# Antibody Fv variants against urease subunit beta

The target is urease subunit beta from *Haloquadratum walsbyi*: MSNITPGELIPADKPVEINADRETTSVTVENTGDRPSQVGSHFHFFETNPALSFDRKSAYGMRLDIPAGTAIRFEPGCEKDVDLVAIGGDRIVKGMGGLVNGELDADETREQAFERARNADYMEEQ

The starting Fv, with VH and VL each numbered sequentially: VH: QVQLVQSGAEVKKPGSSVKVSCKASGYTLTYDNIHWVRQAPGQGLEWMGEIIPRTGFTDYNQRFKGRVTITADESTSTAYMELSSLRSEDTAVYYCARQQQNEGPPFGIWGQGTLVTVSS VL: DIVMTQTPLSLSVTPGQPASISCRSSQSLVDDDGGTFLHWYLQKPGQSPQLLIYEISKRFSGVPDRFSGSGSGTDFTLKISRVEAEDVGVYYCMQDRLGPITFGQGTKLEIK

In silico complex, binder last:
């Protein structure tokens, strides 16, 4: 029988949505500065100011998993766990912290962004 | 208390260059985006480009076709905009403006403006 | 480039009355993650521009609550609930979703 292989229902005219399955992670963020720092929902979290201390590499290509148009405020000396989600859409970052300014997923972009971050004191060596 | 203070007015001849300075007062200019915006007499606002001093990131409006160069000196907390090959239509007030890091309000603080007059 | 179109270009208002300024963009200013990239500035006579509203509806520090912003997609509105003499000047919308950053052509508000 040359019938369709079972195991999946294929509804007519239904698009495949991948953004609902976006990668997520959590990081613990400490504000090591002496001033409050606020981060908006759409900002590339990897590029947040250096006073915020966290596993910065794990935040590459990620944003805060909070309602659009909202923000999280980090008071001096405070430590918070925050949830991150992969940036959606075409995954192009323009401007922001200037560490990427391009396609997040292009070859070597991640390694170049890490090098820029180290050189500009966003994170420590290894 | 945070201010952006720009250099004084200039009169220039066509074909020359101008370099306008923008000094931050009240904090160190390292990770903020500093933008340059101009306004011809009686006209609207036109974005020229931006810089982040510590990272060396720059971005320019293609309208200027490489005539604009934006630089910064962290040790003096000063950003600079140089416009070359000046034309009479470059007569304008040139502003610097700050965007604070981490999605701060865009252009929340502006310099006082620098009038550049290009005349033959 | 994203074209920003303001209407009206000039507005004359009796003190204490409301005012409304429209801004339309040639492309959406809301991204796939719900980020919003439309901002409003006021340039008072002889002054530098000053930020009023950012991200469509957020009032900047020190901006009176008679100023409000709304909109979605490509259509945006700045409202002043009761115009005061100090509100005279030119109002600009601005987008920073895509480079180059672009402004509307401005709306001049006068007191009649």
């Amino acid at each position: 029988m040359s019938n369709i292989t079972p195991g999946e229902l294929i509804p007519a005219d239904k698009p495949v949505e991948i953004n609902a399955d976006r990668e997520t992670t959590s990081v613990t963020v400490e504000n090591t500065g002496d001033r409050p720092s606020q981060v908006g929902s759409h900002f590339h979290f990897f590029e947040t100011n250096p006073a915020l201390s966290f596993d910065r590499k794990s935040a590459y290509g990620m944003r805060l998993d909070i309602p659009a148009g909202t923000a999280i405020r980090f008071e001096p000396g405070c430590e918070k766990d925050v949830d991150l989600v992969a940036i959606g859409g075409d995954r192009i970052v323009k401007g922001m912290g200037g560490l990427v300014n391009g396609e997040l997923d292009a070859d070597e972009t991640r390694e170049q962004a890490f090098e820029r971050a180290r050189n500009a004191d966003y994170m420590e060596e290894q | 208390q945070v201010q952006l203070v720009q250099s004084g007015a200039e009169v220039k001849k066509p074909g020359s260059s101008v370099k306008v300075s923008c000094k931050a007062s009240g904090y160190t200019l390292t990770y903020d985006n500093i933008h340059w915006v101009r306004q011809a007499p009686g006209q609207g606002l036109e974005w020229m480009g931006e810089i982040i001093p510590r990272t060396g990131f720059t971005d320019y409006n293609q309208r200027f076709k490489g005539r604009v160069t934006i630089t910064a000196d962290e040790s003096t907390s000063t950003a600079y905009m140089e416009l070359s090959s000046l034309r009479s239509e470059d007569t304008a007030v040139y502003y610097c403006a700050r965007q604070q890091q981490n999605e701060g309000p865009p252009f929340g603080i502006w310099g006082q403006g620098t009038l550049v007059t290009v005349s033959s | 480039d994203i074209v920003m179109t303001q209407t009206p270009l000039s507005l004359s208002v009796t003190p204490g009355q409301p005012a409304s300024i429209s801004c339309r963009s040639s492309q959406s200013l809301v991204d796939d993650d719900g980020g919003t990239f439309l901002h409003w500035y006021l340039q008072k006579p002889g002054q530098s521009p000053q930020l009023l509203i950012y991200e469509i509806s957020k009032r900047f520090s020190g901006v009176p609550d008679r100023f409000s912003g709304s909109g979605s997609g490509t259509d945006f509105t700045l409202k002043i609930s009761r115009v005061e003499a100090e509100d005279v000047g030119v109002y600009y919308c601005m987008q920073d979703r895509l480079g180059p950053i672009t402004f509307g052509q401005g709306t001049k508000l006068e007191i009649k």

The structures and binding effects here may be plausible, but all are computed predictions, not measurements.

## 1. VH Y31L and VL E55Y/K58H

Our model estimates that VH Y31L with VL E55Y/K58H leaves binding about the same. In CDR-H1, Tyr31 lies against target Pro50 and Tyr122 and hydrogen-bonds to the Ala120 backbone; leucine keeps only Pro50. VL Tyr55 settles against target His42, which the glutamate merely grazes, and VL His58 preserves the lysine's bond to the target Gly69 backbone. VH Arg54 picks up a bond to target Ala120, so gains may offset losses. The start remains the running best.

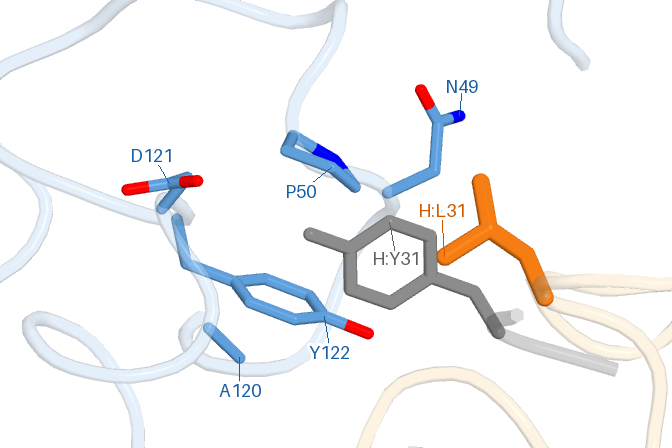
VH Y31L, old side chain gray and new orange, with target residues including Pro50, Ala120 and Tyr122 in blue. Here and below, any dashes link polar atoms that lie close in one sampled model; the text counts only contacts that most of the models share.

## 2. VH Y31V/R54V and VL F37T

For VH Y31V/R54V with VL F37T, we compute far weaker binding. VH Val31 retains only target Pro50. VH Val54 touches target Tyr122 but gives up the arginine's contact with Ala120 and salt bridge to Asp121, while VL Thr37 loses the ring's packing against target His42. Since the previous mutant tolerates a similar loss at VH 31, I suspect the other two mutations, though neither is isolated.

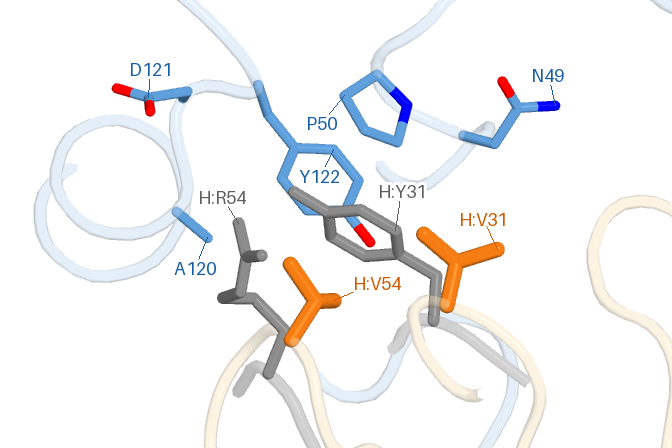
VH Y31V/R54V near target Pro50, Ala120, Asp121 and Tyr122.

## 3. VH N102D/P105I and VL K58N

The Fv carrying VH N102D/P105I and VL K58N is predicted to underperform the running best. In CDR-H3, Asn102 hydrogen-bonds to target Ser37 and the Asn49 backbone, nestling among Val39, Thr48 and Asn49. Aspartate still makes hydrogen bonds but loses the Val39 and Thr48 packing. Neither residue at VH 105 steadily engages the target, and VL Asn58 lets go of target Gly69. Partly burying a charge could be costly, but the mutations cannot be separated here.

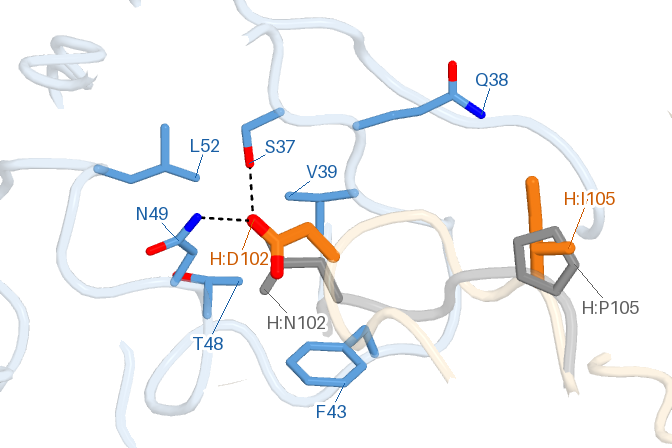
VH N102D/P105I with target Ser37, Val39, Thr48 and Asn49.

## 4. VH Y31F/R54W and VL D33G

With VH Y31F/R54W and VL D33G, the modelled interface binds far worse. In CDR-L1, Asp33 pairs with target Arg22 and Arg63 and bonds to the Gly88 backbone; glycine offers just a backbone bond to target Ser41. VH Trp54 covers target Pro50, Ala120 and Tyr122 but cannot pair with Asp121, and VH Phe31 rests on target Asn49 and Pro50. The whole pose shifts, and new salt bridges to target Lys94 apparently fail to compensate.

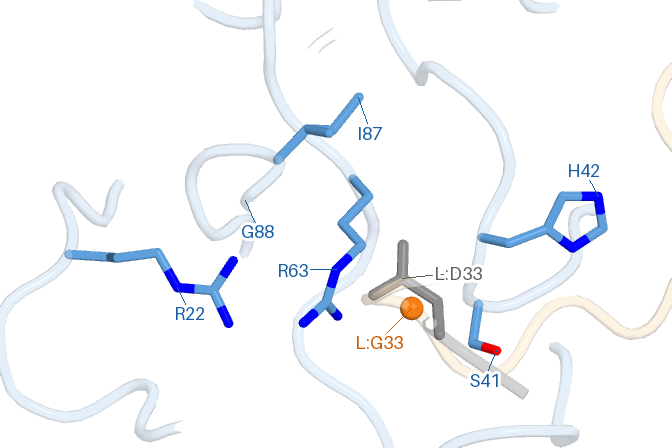
VL D33G with target Arg22, Ser41, Arg63 and Gly88.

## 5. VH Y31K/Q101L and VL G35Y

Applying VH Y31K/Q101L and VL G35Y yields a predicted looser binder. VH Leu101 adds target Phe43 to the glutamine's Asn49 contact, and VL Tyr35 lies on target His42 and Gly69, where glycine hardly reaches. However, VH Lys31 holds none of the tyrosine's contacts, and VH Arg54 loses its salt bridge to target Asp121. Those losses plausibly outweigh the added packing.

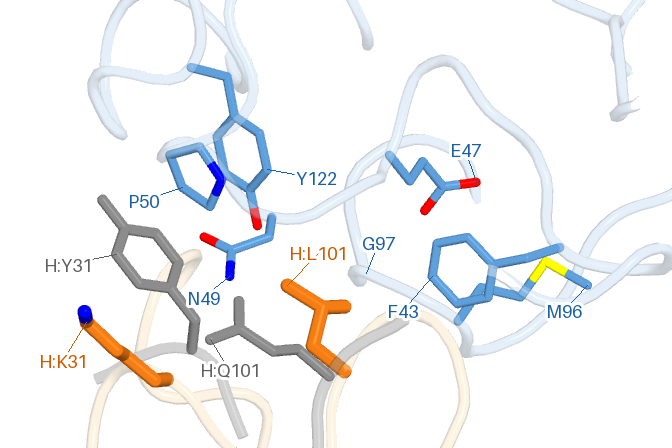
VH Y31K/Q101L near target Phe43, Asn49, Pro50 and Tyr122.

## 6. VH T30S/I52V and VL D33F

The computed effect of VH T30S/I52V with VL D33F is severely detrimental. Beforehand, VH Thr30 has no stable contact, VH Ile52 rests on target Gly97, and VL Asp33 engages the target arginines. The mutant cannot be placed reliably, so its contacts cannot be read. Phenylalanine facing a basic patch is my suspect, on chemical grounds.

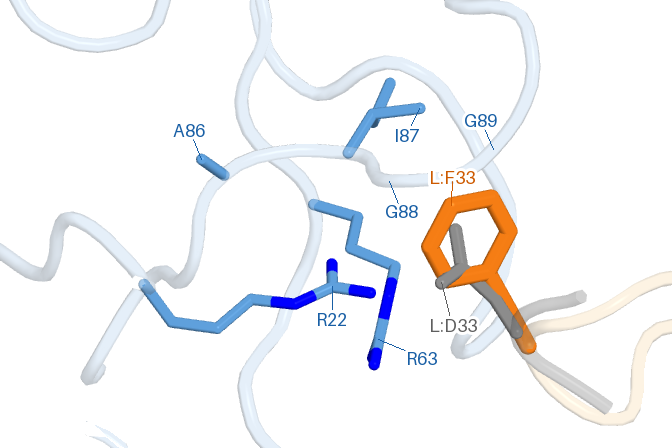
VL D33F with target Arg22, Arg63 and Gly88.

## 7. VH T30S

Our model estimates that VH T30S alone makes essentially no difference to binding. Neither threonine nor serine holds on to the target, and the small rearrangements elsewhere seem inconsequential. This mutation alone is therefore unlikely to explain the previous result. We still carry the starting design.

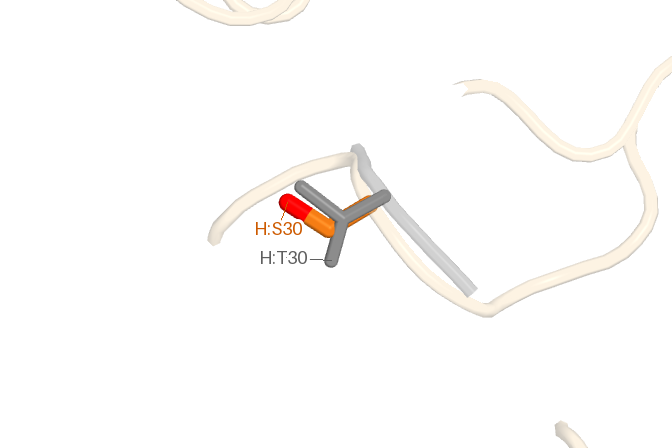
VH T30S, with no target residue near enough to draw.

## 8. VH F57Y/G104P and VL G35D

For VH F57Y/G104P with VL G35D, we compute slightly tighter binding. In CDR-H2, Tyr57 keeps the phenylalanine's packing on target Gly95, Gly98 and Asn101 and adds a hydrogen bond to the Gly95 backbone. Glycine-rich loops expose their main chain, which suits a flat ring with a polar tip.

VL Asp35, replacing a nearly uninvolved glycine, bonds to target Ser41 and the Gly69 backbone and contacts His42 and Ala68. VH Pro104 only brushes target Gly40 and His42, though it may stiffen CDR-H3. The credit cannot be divided, and all three mutations enter the running best.

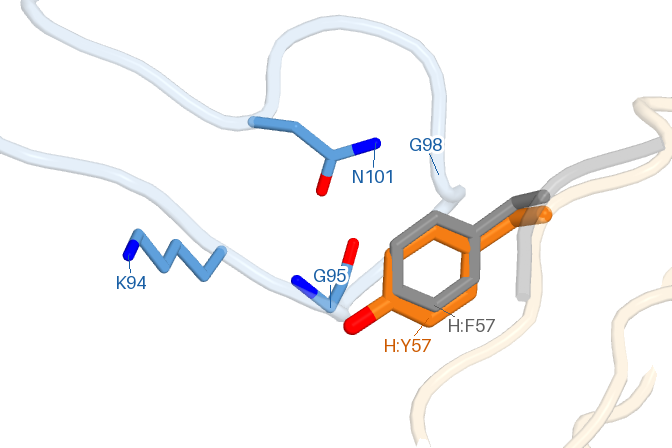
VH F57Y beside target Gly95, Gly98 and Asn101.

## 9. VL D35F

The Fv carrying VL D35F is predicted to roughly match the running best. Phenylalanine loses the aspartate's hydrogen bonds to target Ser41 and Gly69, but lies against His42 and Gly69 and bonds to His42 through its own backbone. The site seems to accept either polar or aromatic contacts. VL Asp35 stays.

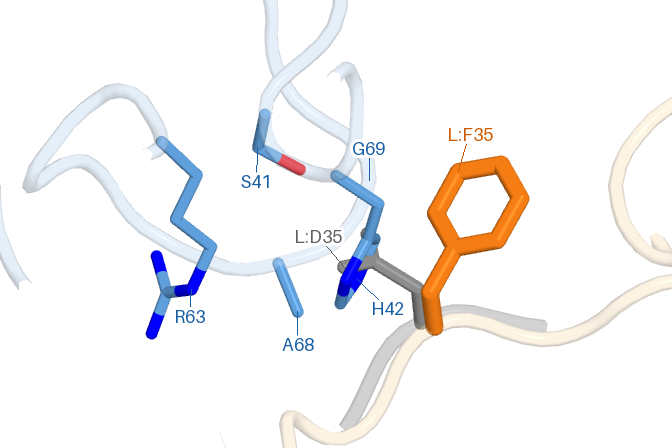
VL D35F near target Ser41, His42, Ala68 and Gly69.

## 10. VH N33Y/N102G and VL D33Y

With VH N33Y/N102G and VL D33Y, the modelled interface binds far worse. VH Tyr33 turns a glancing contact with target Met96 into packing and hydrogen bonds at Gly95 and Met96. But VH Gly102 loses the asparagine's whole side-chain network, keeping only a main-chain bond to target Gly40. VL Tyr33 still contacts target Arg22, Arg63 and Gly88, without the Arg22 salt bridge. Either loss could dominate, and nothing is carried forward.

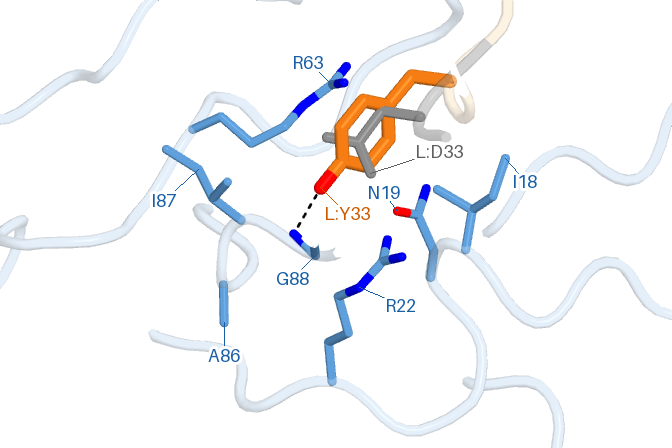
VL D33Y with target Ile18, Arg22, Arg63 and Gly88.

## 11. VH T55N

Applying VH T55N yields a slightly tighter predicted binder. Threonine simply leans on target Tyr122, whereas asparagine hydrogen-bonds to it and to the Gly97 backbone. Meanwhile VH Tyr31 loses its hold on target Ala120 and Tyr122, which may limit the gain. VH Asn55 joins the running best.

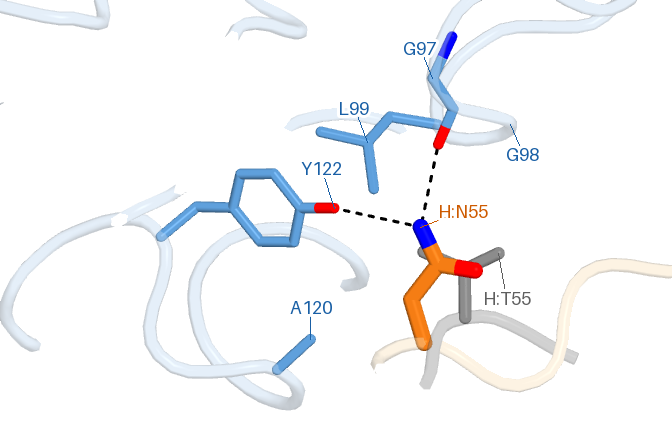
VH T55N beside target Gly97, Leu99 and Tyr122.

## 12. VH I52V

The computed effect of VH I52V is slightly favorable. Both side chains rest on target Gly97, so the direct contact does not explain it. The smaller residue may let its neighbors settle: VH Arg54 now touches target Tyr122, and VH Asn55 reaches target Leu99. Valine is kept. Although the background differs, this also points toward VL D33F as the problem in mutant 6.

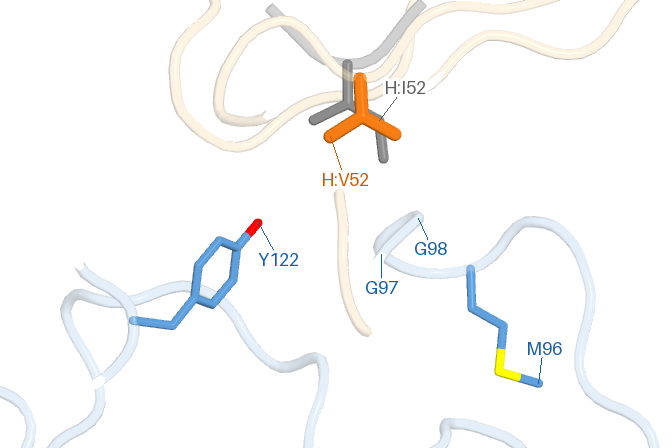
VH I52V near target Met96, Gly97 and Gly98.

## 13. VL D33S

Our model estimates that VL D33S greatly diminishes binding. Serine hydrogen-bonds to target Arg63 but gives up the Arg22 salt bridge and the Gly88 backbone bond. Across the interface, VH Arg54 also loses its bonds to target Ala120 and Asp121. This single mutation is the cleanest evidence that the basic patch favors a carboxylate, and it fits the glycine, phenylalanine and tyrosine mutants too. VL Asp33 stays.

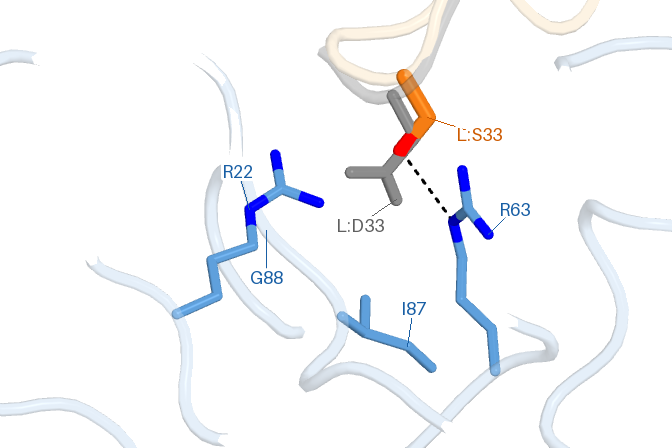
VL D33S with target Arg22, Arg63 and Gly88.

## 14. VH N33T/N55T and VL K58N

For VH N33T/N55T with VL K58N, we compute tighter binding. The local contacts do not explain this, since each mutation removes hydrogen bonding: VH Thr33 to target Met96, VH Thr55 to target Gly97 and Tyr122, and VL Asn58 to target Gly69. The restored VH Thr55 now sits against target Gly98.

The benefit may be indirect, as VH Tyr31 regains target Ala120 and Tyr122, and VH Gln101 bonds again to the target Glu47 backbone. All three mutations are carried forward, with none individually credited.

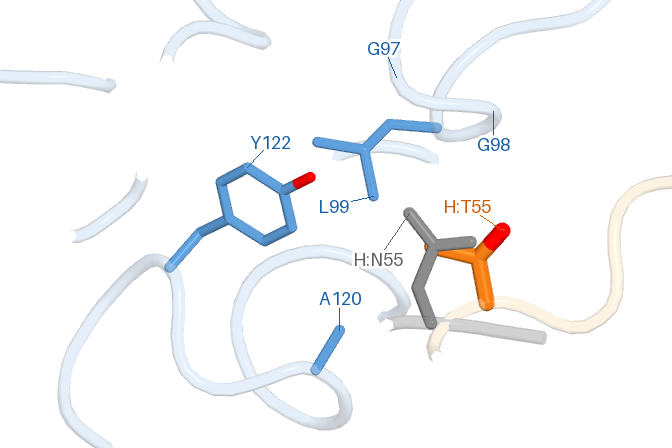
VH N55T beside target Gly97, Gly98 and Tyr122.

## What the predictions favor

Mutant 14 is the overall best, predicted to bind far better than the start through a confidently modelled interface. It carries VH N33T/I52V/F57Y/G104P and VL G35D/K58N.

Its sequence: VH: QVQLVQSGAEVKKPGSSVKVSCKASGYTLTYDTIHWVRQAPGQGLEWMGEIVPRTGYTDYNQRFKGRVTITADESTSTAYMELSSLRSEDTAVYYCARQQQNEPPPFGIWGQGTLVTVSS VL: DIVMTQTPLSLSVTPGQPASISCRSSQSLVDDDGDTFLHWYLQKPGQSPQLLIYEISNRFSGVPDRFSGSGSGTDFTLKISRVEAEDVGVYYCMQDRLGPITFGQGTKLEIK

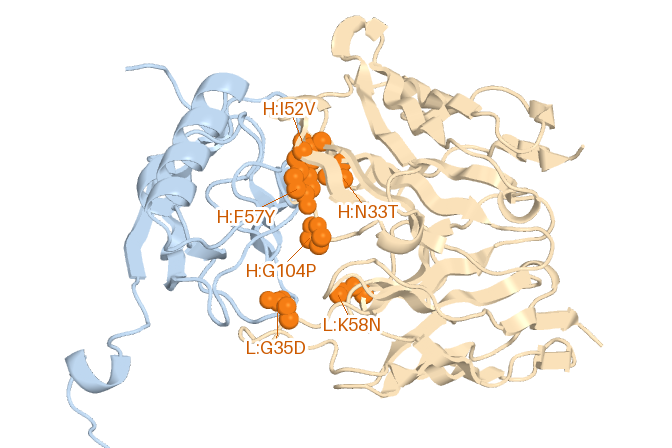
The final complex, with the target pale blue, the binder pale orange and side chains that differ from the start as orange spheres.

The clearest predicted preference is for aspartate at VL 33, by the target's Arg22 and Arg63, although the final model retains only its Arg63 packing and Gly88 backbone bond. The models also favor a neutral amide at VH 102, bonding to target Ser37 and nearby backbone, and arginine at VH 54, opposite target Asp121. Both of those readings rest on combined mutants.

Around these positions, the predictions favor valine at VH 52 and tyrosine at VH 57 against the target's glycine-rich loop. The best model also keeps rings at VH 31, over target Pro50 and Tyr122, and at VL 37, on target His42. VL 35 accepts aspartate or phenylalanine, and VH 30 threonine or serine.

The predictions argue against neutralizing VL Asp33, and more tentatively against replacing VH Arg54 or Asn102. Extra packing elsewhere does not rescue the modelled binding of mutants that lose these polar anchors.